Design review of an antibody Fv against a Microbacteriaceae DUF1801 protein

The target was a DUF1801 domain-containing protein from Microbacteriaceae. Its site combined strands, loops and parts of helices, and offered both hydrophobic side chains and several arginines.

Target sequence: MSRGLAATTPEEYLAAAPADQALALRTVLGRLLDALPGAQTVISYGIIVVRVDGRAFVGLSAARTHCSLHLMSTVAAASLAEVLPEGRLVGATVHFSADAPLGPATVRTIVEARRHVLD

Starting Fv: VH: QVQLVQSGAEVKKPGSSVKVSCKASGGSVSNQANSWVRQAPGQGLEWMGWIVLLLGRDNYAQKFQGRVIITADESSNTAYMELNSLKSEDTAVYYCAKEEEDQSASEEVTDSDYLDIWGQGTMVTVSS VL: DIVLTQTPLSLPVSLGDQASISCRSSQSLVYSDGETFFHWYLQKPGQSPKLLIYKVSNRASGVPDRFSGSGSGTDFTLKISRVEAEDLGVYFCSQTDGAGRTTFGAGTKLELK

The two are predicted to dock like this:
Amino acid sequence: MSRGLAATTPEEYLAAAPADQALALRTVLGRLLDALPGAQTVISYGIIVVRVDGRAFVGLSAARTHCSLHLMSTVAAASLAEVLPEGRLVGATVHFSADAPLGPATVRTIVEARRHVLD
Amino acid sequence: QVQLVQSGAEVKKPGSSVKVSCKASGGSVSNQANSWVRQAPGQGLEWMGWIVLLLGRDNYAQKFQGRVIITADESSNTAYMELNSLKSEDTAVYYCAKEEEDQSASEEVTDSDYLDIWGQGTMVTVSS
Amino acid sequence: DIVLTQTPLSLPVSLGDQASISCRSSQSLVYSDGETFFHWYLQKPGQSPKLLIYKVSNRASGVPDRFSGSGSGTDFTLKISRVEAEDLGVYFCSQTDGAGRTTFGAGTKLELK
Repeated sequence: MSRGLAATTPEEYLAAAPADQALALRTVLGRLLDALPGAQTVISYGIIVVRVDGRAFVGLSAARTHCSLHLMSTVAAASLAEVLPEGRLVGATVHFSADAPLGPATVRTIVEARRHVLD
Repeated sequence: QVQLVQSGAEVKKPGSSVKVSCKASGGSVSNQANSWVRQAPGQGLEWMGWIVLLLGRDNYAQKFQGRVIITADESSNTAYMELNSLKSEDTAVYYCAKEEEDQSASEEVTDSDYLDIWGQGTMVTVSS
Repeated sequence: DIVLTQTPLSLPVSLGDQASISCRSSQSLVYSDGETFFHWYLQKPGQSPKLLIYKVSNRASGVPDRFSGSGSGTDFTLKISRVEAEDLGVYFCSQTDGAGRTTFGAGTKLELK
């Protein structure tokens, strides 16, 4: 498969990512899905997107030097700015290293912030 | 509801640059892909690239990599496409377009992957 | 790169005819959940393109039911059950891949005989 290829499944995306980042992304994705029963996982904008009730909720991607969790909400980003216990919030994206995947408590905090945007 | 209004036609010389603006009303430039498509006279549609500010992501067609810069300014709710090192074959109508499914979701990214809102087009003519 | 091949490139019709336009993809467009990001656009003379059909078979808002889209995998068809004057123009198929890159078919001009 060529670089920048058109992955059509999350599995294809992760298979093309560097092995350490793929493992970290699988770990965080699993924690997200544990917190979001019934969520779907798709590819959109060239990244893994978790959908809740047919709407994009958060995204996951492998960057060159880090992994990213995309909040996909300016409101959620603002609410997390002072309370995020792991990762580095840059705009509406949480950066984390492959050897420090976001823990279950952090994932739950992110999920709650995103849910409150929905009311 | 959402409307995209582009800047006016331009006549440019080879080797110069053009920057086309695309002002959104009724929606946001930060939460949605701001896509650019061009059409040479009598030809088909050619995707150039997009930006999604909220994701911090952009993507450009290989053909334009290194010559095109797509940006957006949240404060003016305006997207821009800049094409550098113009050649006569860059003579085309340049369209901005975006995906807009749900007007009430202006603070969240959508991922519908189709272009249902188009600007009126901007003719760029490159001639000596 | 994904290539979309439209046939025919020109389709002369009389008003009231049934019309059919084909688009073939160089590779499958099916995503992991069965979604297919394949769309049809209509560009009338002197106008911007307009979305006609999204995700293979869903009509965009305001599109009459004489338009239908079908297909799967690599082969897609747009049908017009009864052509009206307002349907004349150029039809483009499109797809967006997993990297977010869009390609268009070359277009099919629907025109009067």

Residues are numbered sequentially along each chain, not by an antibody scheme, and binder residues are marked VH or VL. All structures and binding effects described here were computed, and none was measured.

In the starting complex, CDR-H2 lay against target Y45, I47 and the region around M72. CDR-H3 formed salt bridges with target R51, R55 and R114, while CDR-L3 met the backbone of target G46. A script chose the mutations and applied them to the parent, meaning the best design so far. Only a variant predicted to bind better replaced it.

1. Per the model, VH E108P/VL A99S probably lowered affinity for the target. In the parent, VH E108 in CDR-H3 formed salt bridges with target R55 and R114 and rested against V117, whereas VL A99 in CDR-L3 only grazed target A6, Y45 and G46. The variant could not be placed reliably on the target. Proline removes the charge and may have distorted CDR-H3, but neither mutation was tried alone.

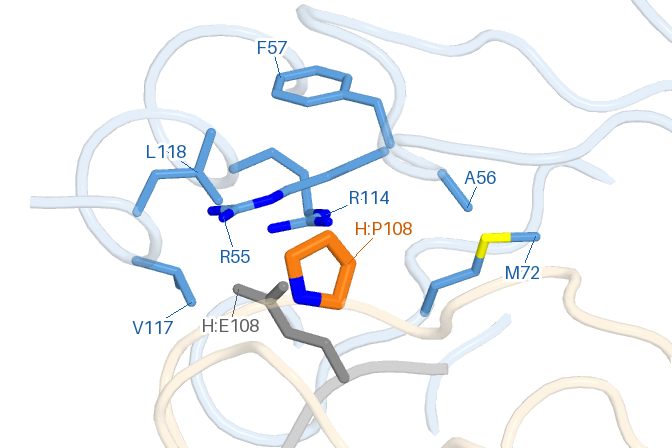
VH E108P is shown with the old side chain in gray, the new one in orange, and target residues including R55, R114 and V117 in blue. The close-ups each come from a single predicted structure, whose polar contacts are dashed; the discussion ignores those that don't recur across predictions.

2. Judged against the parent, the VL V30S variant's predicted hold on the target was neither firmer nor looser. This CDR-L1 position made no lasting contact as valine or serine, which probably explains why the added polarity mattered little.

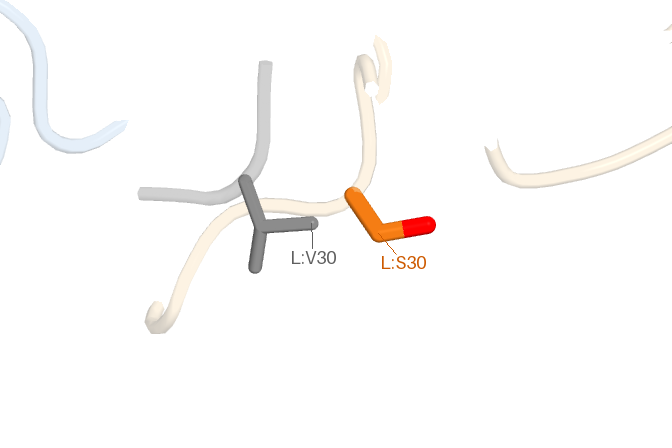
VL V30S is shown with no target residue near enough to draw.

3. VH E108L made the binder engage the target no differently in the prediction. Leucine gave up the salt bridges to target R55 and R114 and instead lay against R55 and L118. Among other shifts, VH V109 lost its backbone hydrogen bond with target M72, and VH L55 reached target I47. New nonpolar contact may have offset the polar losses. The parent was kept.

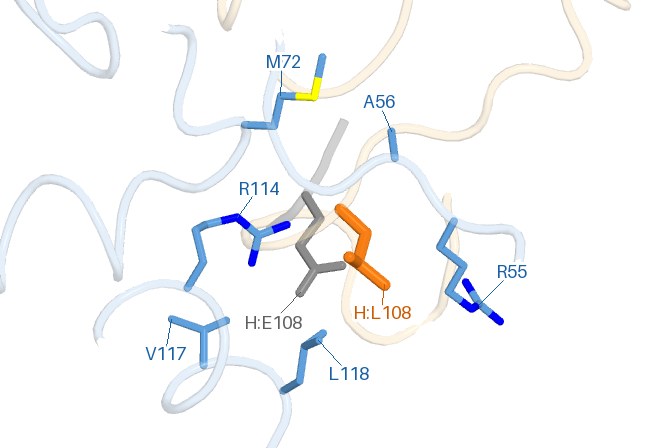
VH E108L is shown with target R55, R114, V117 and L118.

4. If given VH A33Q, the binder was expected to bind just as strongly. Alanine at this CDR-H1 position scarcely reached target Y45. The longer glutamine settled against it, but apparently added too little to matter.

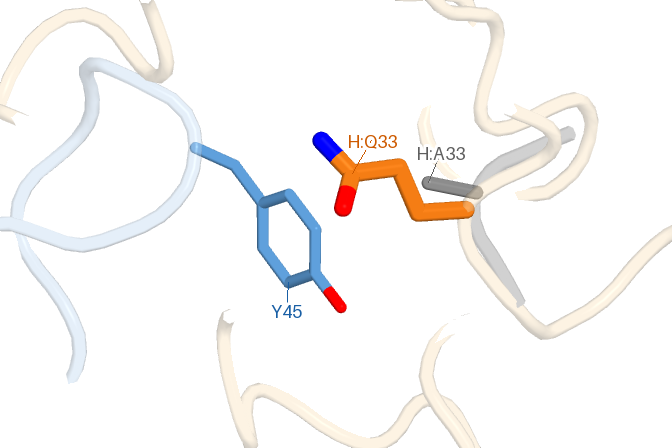
VH A33Q is shown beside target Y45.

5. In this model, VL D97T/G98Y appeared to leave the binder worse at binding the target. In the parent's CDR-L3, VL D97 brushed target A6, and VL G98 shared a backbone hydrogen bond with target G46. The variant gave no dependable bound structure. Tyrosine may have been hard to accommodate in this parent's loop, though the loss of aspartate could also have contributed.

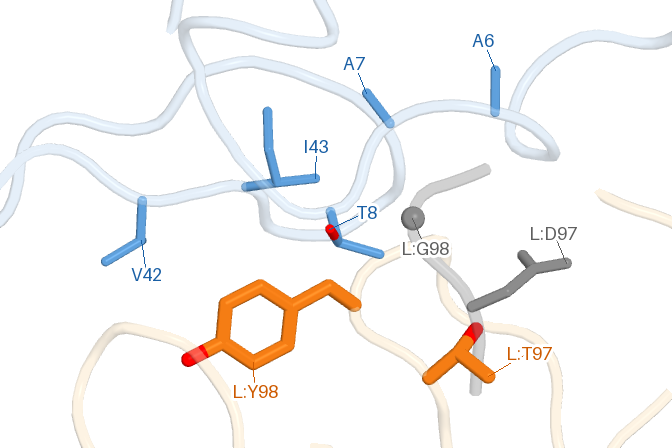
VL D97T/G98Y is shown with target A6, A7, T8, V42 and I43.

6. When VL G98I was introduced, the predicted complex was weaker. Its arrangement was too uncertain to show what became of the backbone bond to target G46. A change at this position alone was therefore enough to hurt, perhaps because the β-branched isoleucine fitted poorly where the backbones met.

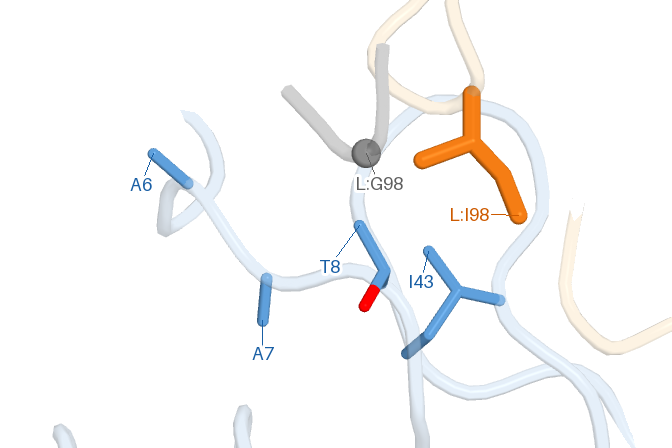
VL G98I is shown with target A6, A7, T8 and I43.

7. Per the model, VH A33V probably did not alter affinity. Valine made fuller contact with target Y45 than alanine had, while VH D111 exchanged packing against target S44 for a backbone hydrogen bond to Y45. As with glutamine, a larger side chain here brought no net gain.

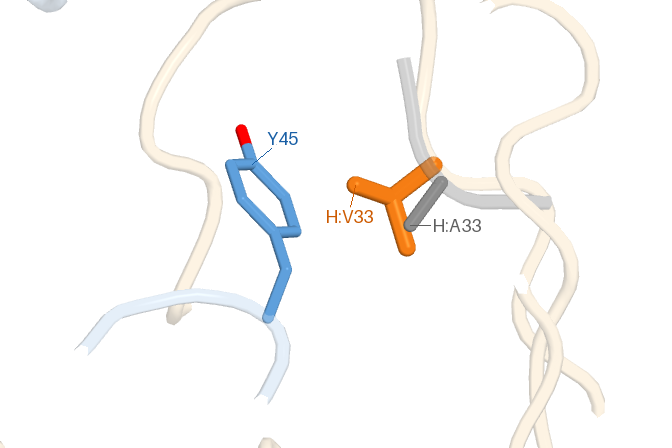
VH A33V is shown beside target Y45.

8. Against the parent, the modelled hold of VH V52Y/D102E was neither firmer nor looser. In CDR-H2, tyrosine lay against target Y45 as valine had. In CDR-H3, glutamate kept the charge of VH D102 but lost its salt bridge with target R55, and VH T110 lost its backbone bond to target Y45. Either these contacts contributed little or the larger ring compensated.

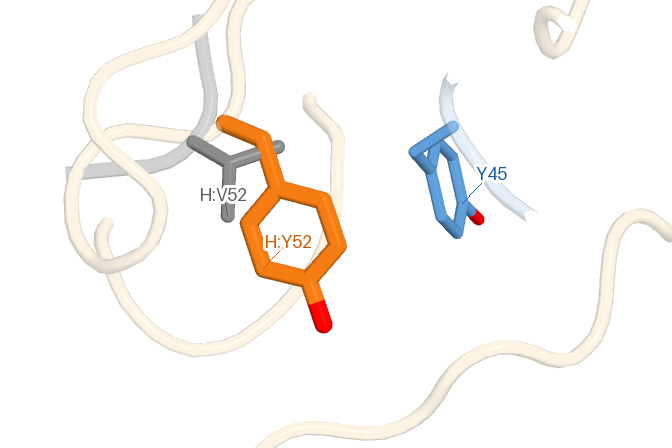
VH V52Y is shown beside target Y45.

9. VL F37E left the binder's computed affinity about the same. The CDR-L1 phenylalanine had only skimmed target R51, and glutamate formed no persistent contact. Placing an acid near an arginine was not enough to create a salt bridge, and the starting design remained the parent.

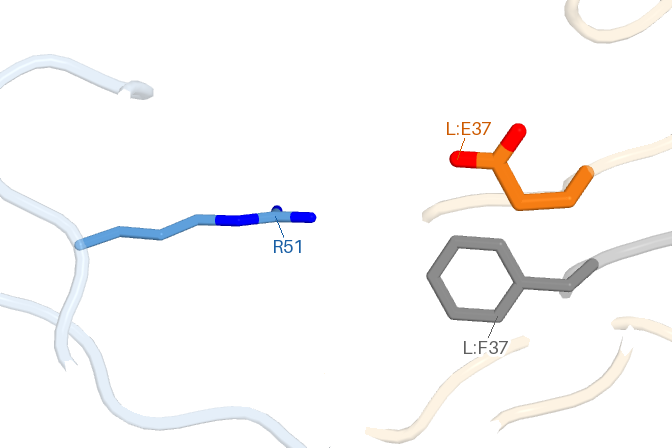
VL F37E is shown with target R51.

10. With VH E107G, the binder was predicted to bind more strongly. The CDR-H3 glutamate had leaned on target V75, whereas glycine formed a backbone-to-backbone hydrogen bond with target T74. VL G98 also gained a backbone bond with target Y45, although VH D102 lost its salt bridge with target R55. Glycine's small size and flexibility plausibly let the main chain approach more closely. This variant became the parent.

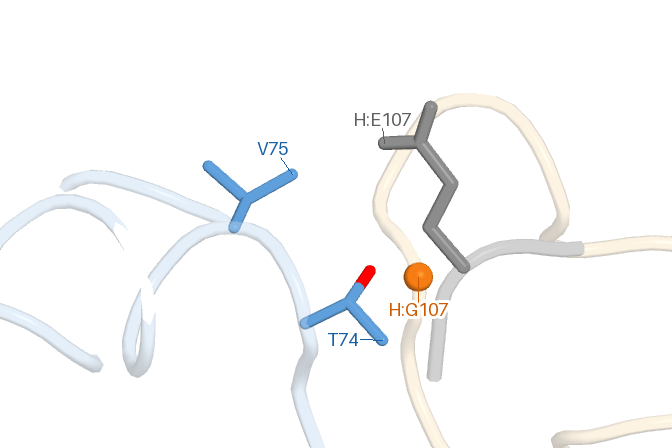
VH E107G is shown with target T74 and V75.

11. In this model, VH Q103S/G107P appeared to leave the binder far worse at binding. Serine lost the hydrogen bond from VH Q103, also in CDR-H3, to target R55. Proline lost the backbone bond with target T74 and made only glancing contact there and at S73. Its rigid ring and missing amide hydrogen offer a likely explanation, but the damage could not be divided between the mutations. Both were discarded.

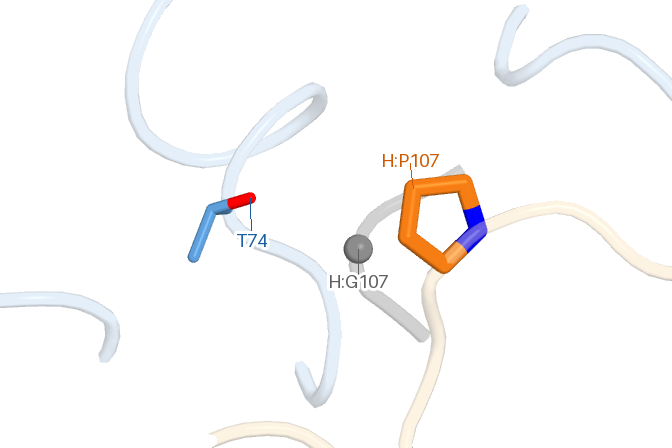
VH G107P is shown beside target T74.

12. When VH E108M was introduced, the computed complex was weaker. Methionine traded the salt bridges with target R55 and R114 for packing against S73 and L118, while still touching V117. VL G98 also lost its new bond with target Y45. Since leucine had been tolerated in the earlier parent, the cost of removing this charge seemed to depend on the replacement or the surrounding loop. Glutamate stayed.

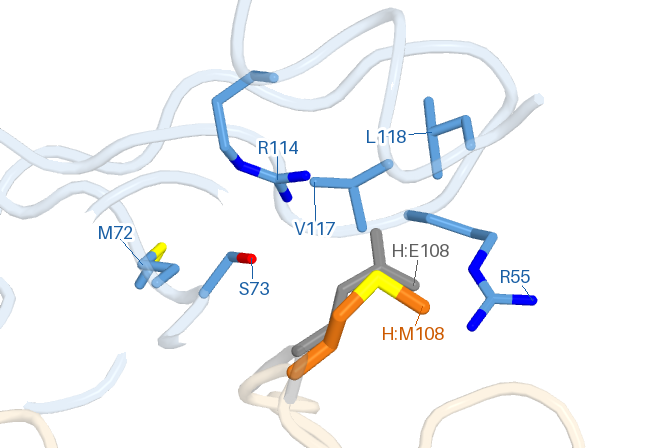
VH E108M is shown with target R55, S73, R114, V117 and L118.

13. Per the model, VH V109F probably boosted affinity. Phenylalanine kept this CDR-H3 position's packing and backbone bond with target M72 and also reached Y45, suggesting that the ring filled hydrophobic space between them. Nearby, VH A33 met target Y45, VH L55 shifted from target Y45 to I47, and VH D102 regained its salt bridge. VH L54 lost contact with target T74, and VH T110 lost its bond to target Y45. The mutation was carried forward.

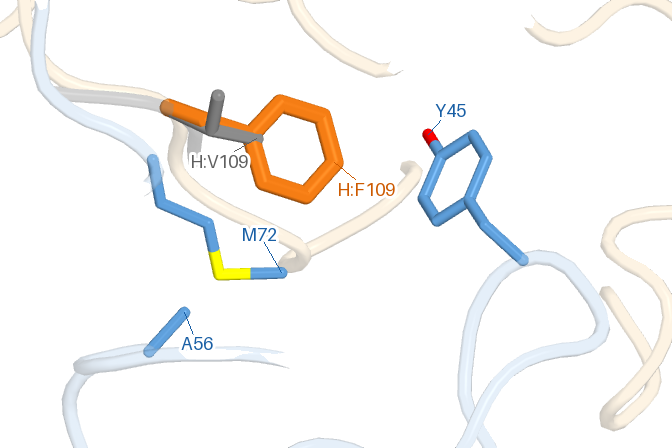
VH V109F is shown with target Y45, A56 and M72.

14. Judged against the parent, the VH D113K/VL G98H variant's predicted hold was firmer. In CDR-H3, lysine lay against target Y45 as aspartate had. Histidine preserved the backbone bonds with target Y45 and G46 and added packing against T8 and I43. Meanwhile, VH V52 lost contact with target Y45, and VL R101 came near the like-charged target R3. Histidine's added contact may have helped, but neither mutation was isolated. VL position 98 evidently could accept a larger residue, given this side chain and background. Both mutations entered the parent.

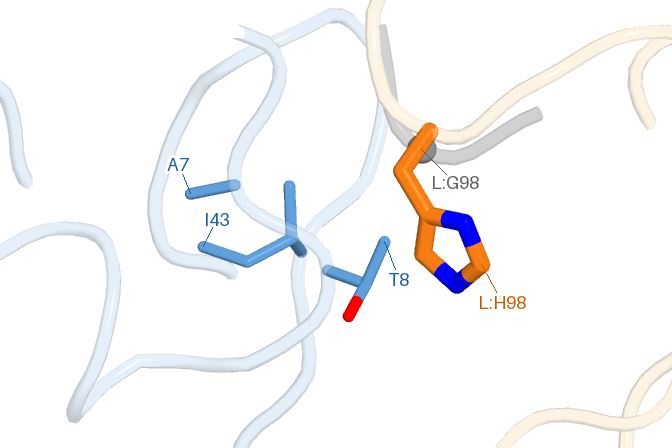
VL G98H is shown with target A7, T8 and I43.

15. VL F37Y made no appreciable difference to predicted binding. Tyrosine hydrogen-bonded to target R51, which phenylalanine had hardly reached. VL Y31 and H98 gained bonds to the target backbone, and VL R101 no longer sat near target R3, while VH D111 lost packing against target S44. These mostly favorable changes did not explain the flat result, and the mutation was not kept.

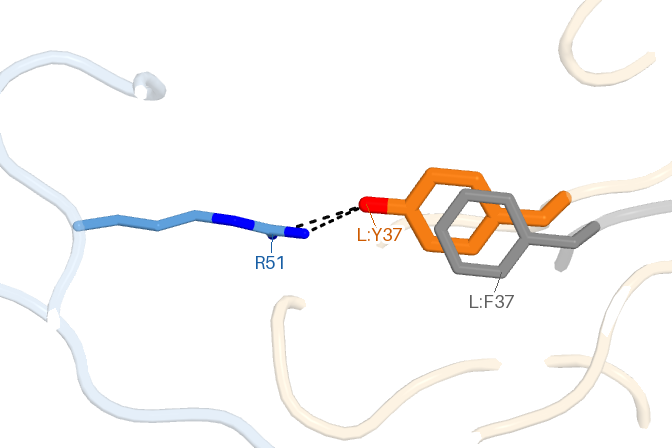
VL F37Y is shown with target R51.

16. If given VH R57H, the binder was expected to bind less strongly. The CDR-H2 arginine had lain against target I47. Histidine instead touched target R3 and hydrogen-bonded to the backbone of S2 and Y45. Those bonds apparently did not make up for the packing of the longer side chain, and arginine stayed.

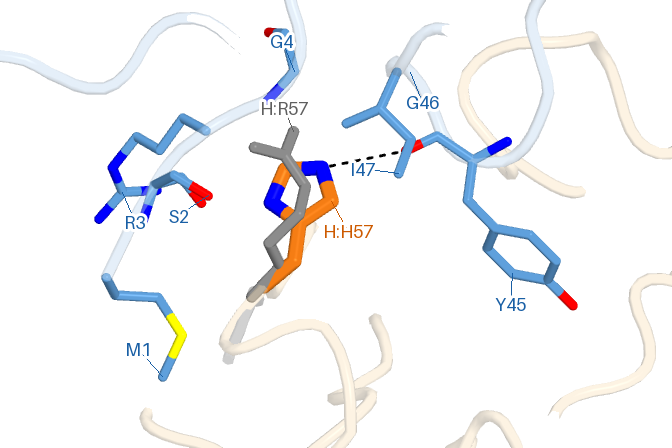
VH R57H is shown with target S2, R3, Y45 and I47.

The best design was variant 14, which carried VH E107G/V109F/D113K and VL G98H. It was predicted to bind far better than the starting Fv, with a confidently modelled interface.

Final Fv: VH: QVQLVQSGAEVKKPGSSVKVSCKASGGSVSNQANSWVRQAPGQGLEWMGWIVLLLGRDNYAQKFQGRVIITADESSNTAYMELNSLKSEDTAVYYCAKEEEDQSASGEFTDSKYLDIWGQGTMVTVSS VL: DIVLTQTPLSLPVSLGDQASISCRSSQSLVYSDGETFFHWYLQKPGQSPKLLIYKVSNRASGVPDRFSGSGSGTDFTLKISRVEAEDLGVYFCSQTDHAGRTTFGAGTKLELK

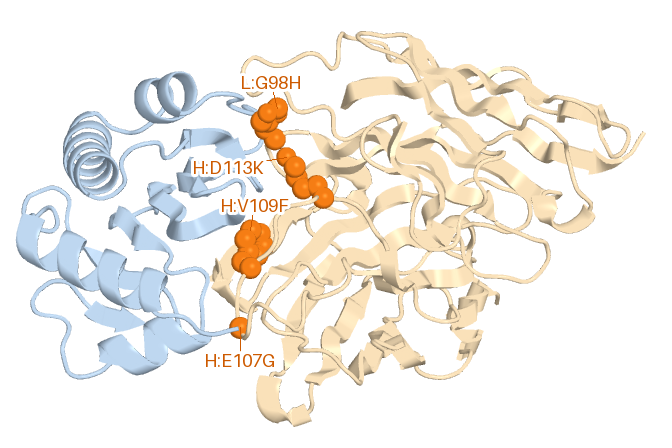
The final complex is shown with the target in pale blue, the binder in pale orange, and side chains that differ from the start as orange spheres.

Overall, the predictions favored a binder that surrounded target Y45 and M72 with nonpolar surface: an aromatic ring at VH 109, supported by VH W50, L54 and L55, with the long VH R57 against target I47. They also favored backbone pairing, from glycine at VH 107 to target T74, from VH 109 to target M72, and from VL 98 to target Y45 and G46. Acidic side chains served the arginines, with VH E108 facing target R55 and R114, and VH D111 facing target R51. Histidine at VL 98 and lysine at VH 113 were supported only as a pair.

The predictions argued against methionine at VH 108, histidine at VH 57 and isoleucine at VL 98. Proline at VH 107 or 108 and tyrosine at VL 98 also looked risky, although each was tried only alongside another mutation. Extra contact from VH 33 or VL 37 brought no predicted gain in affinity.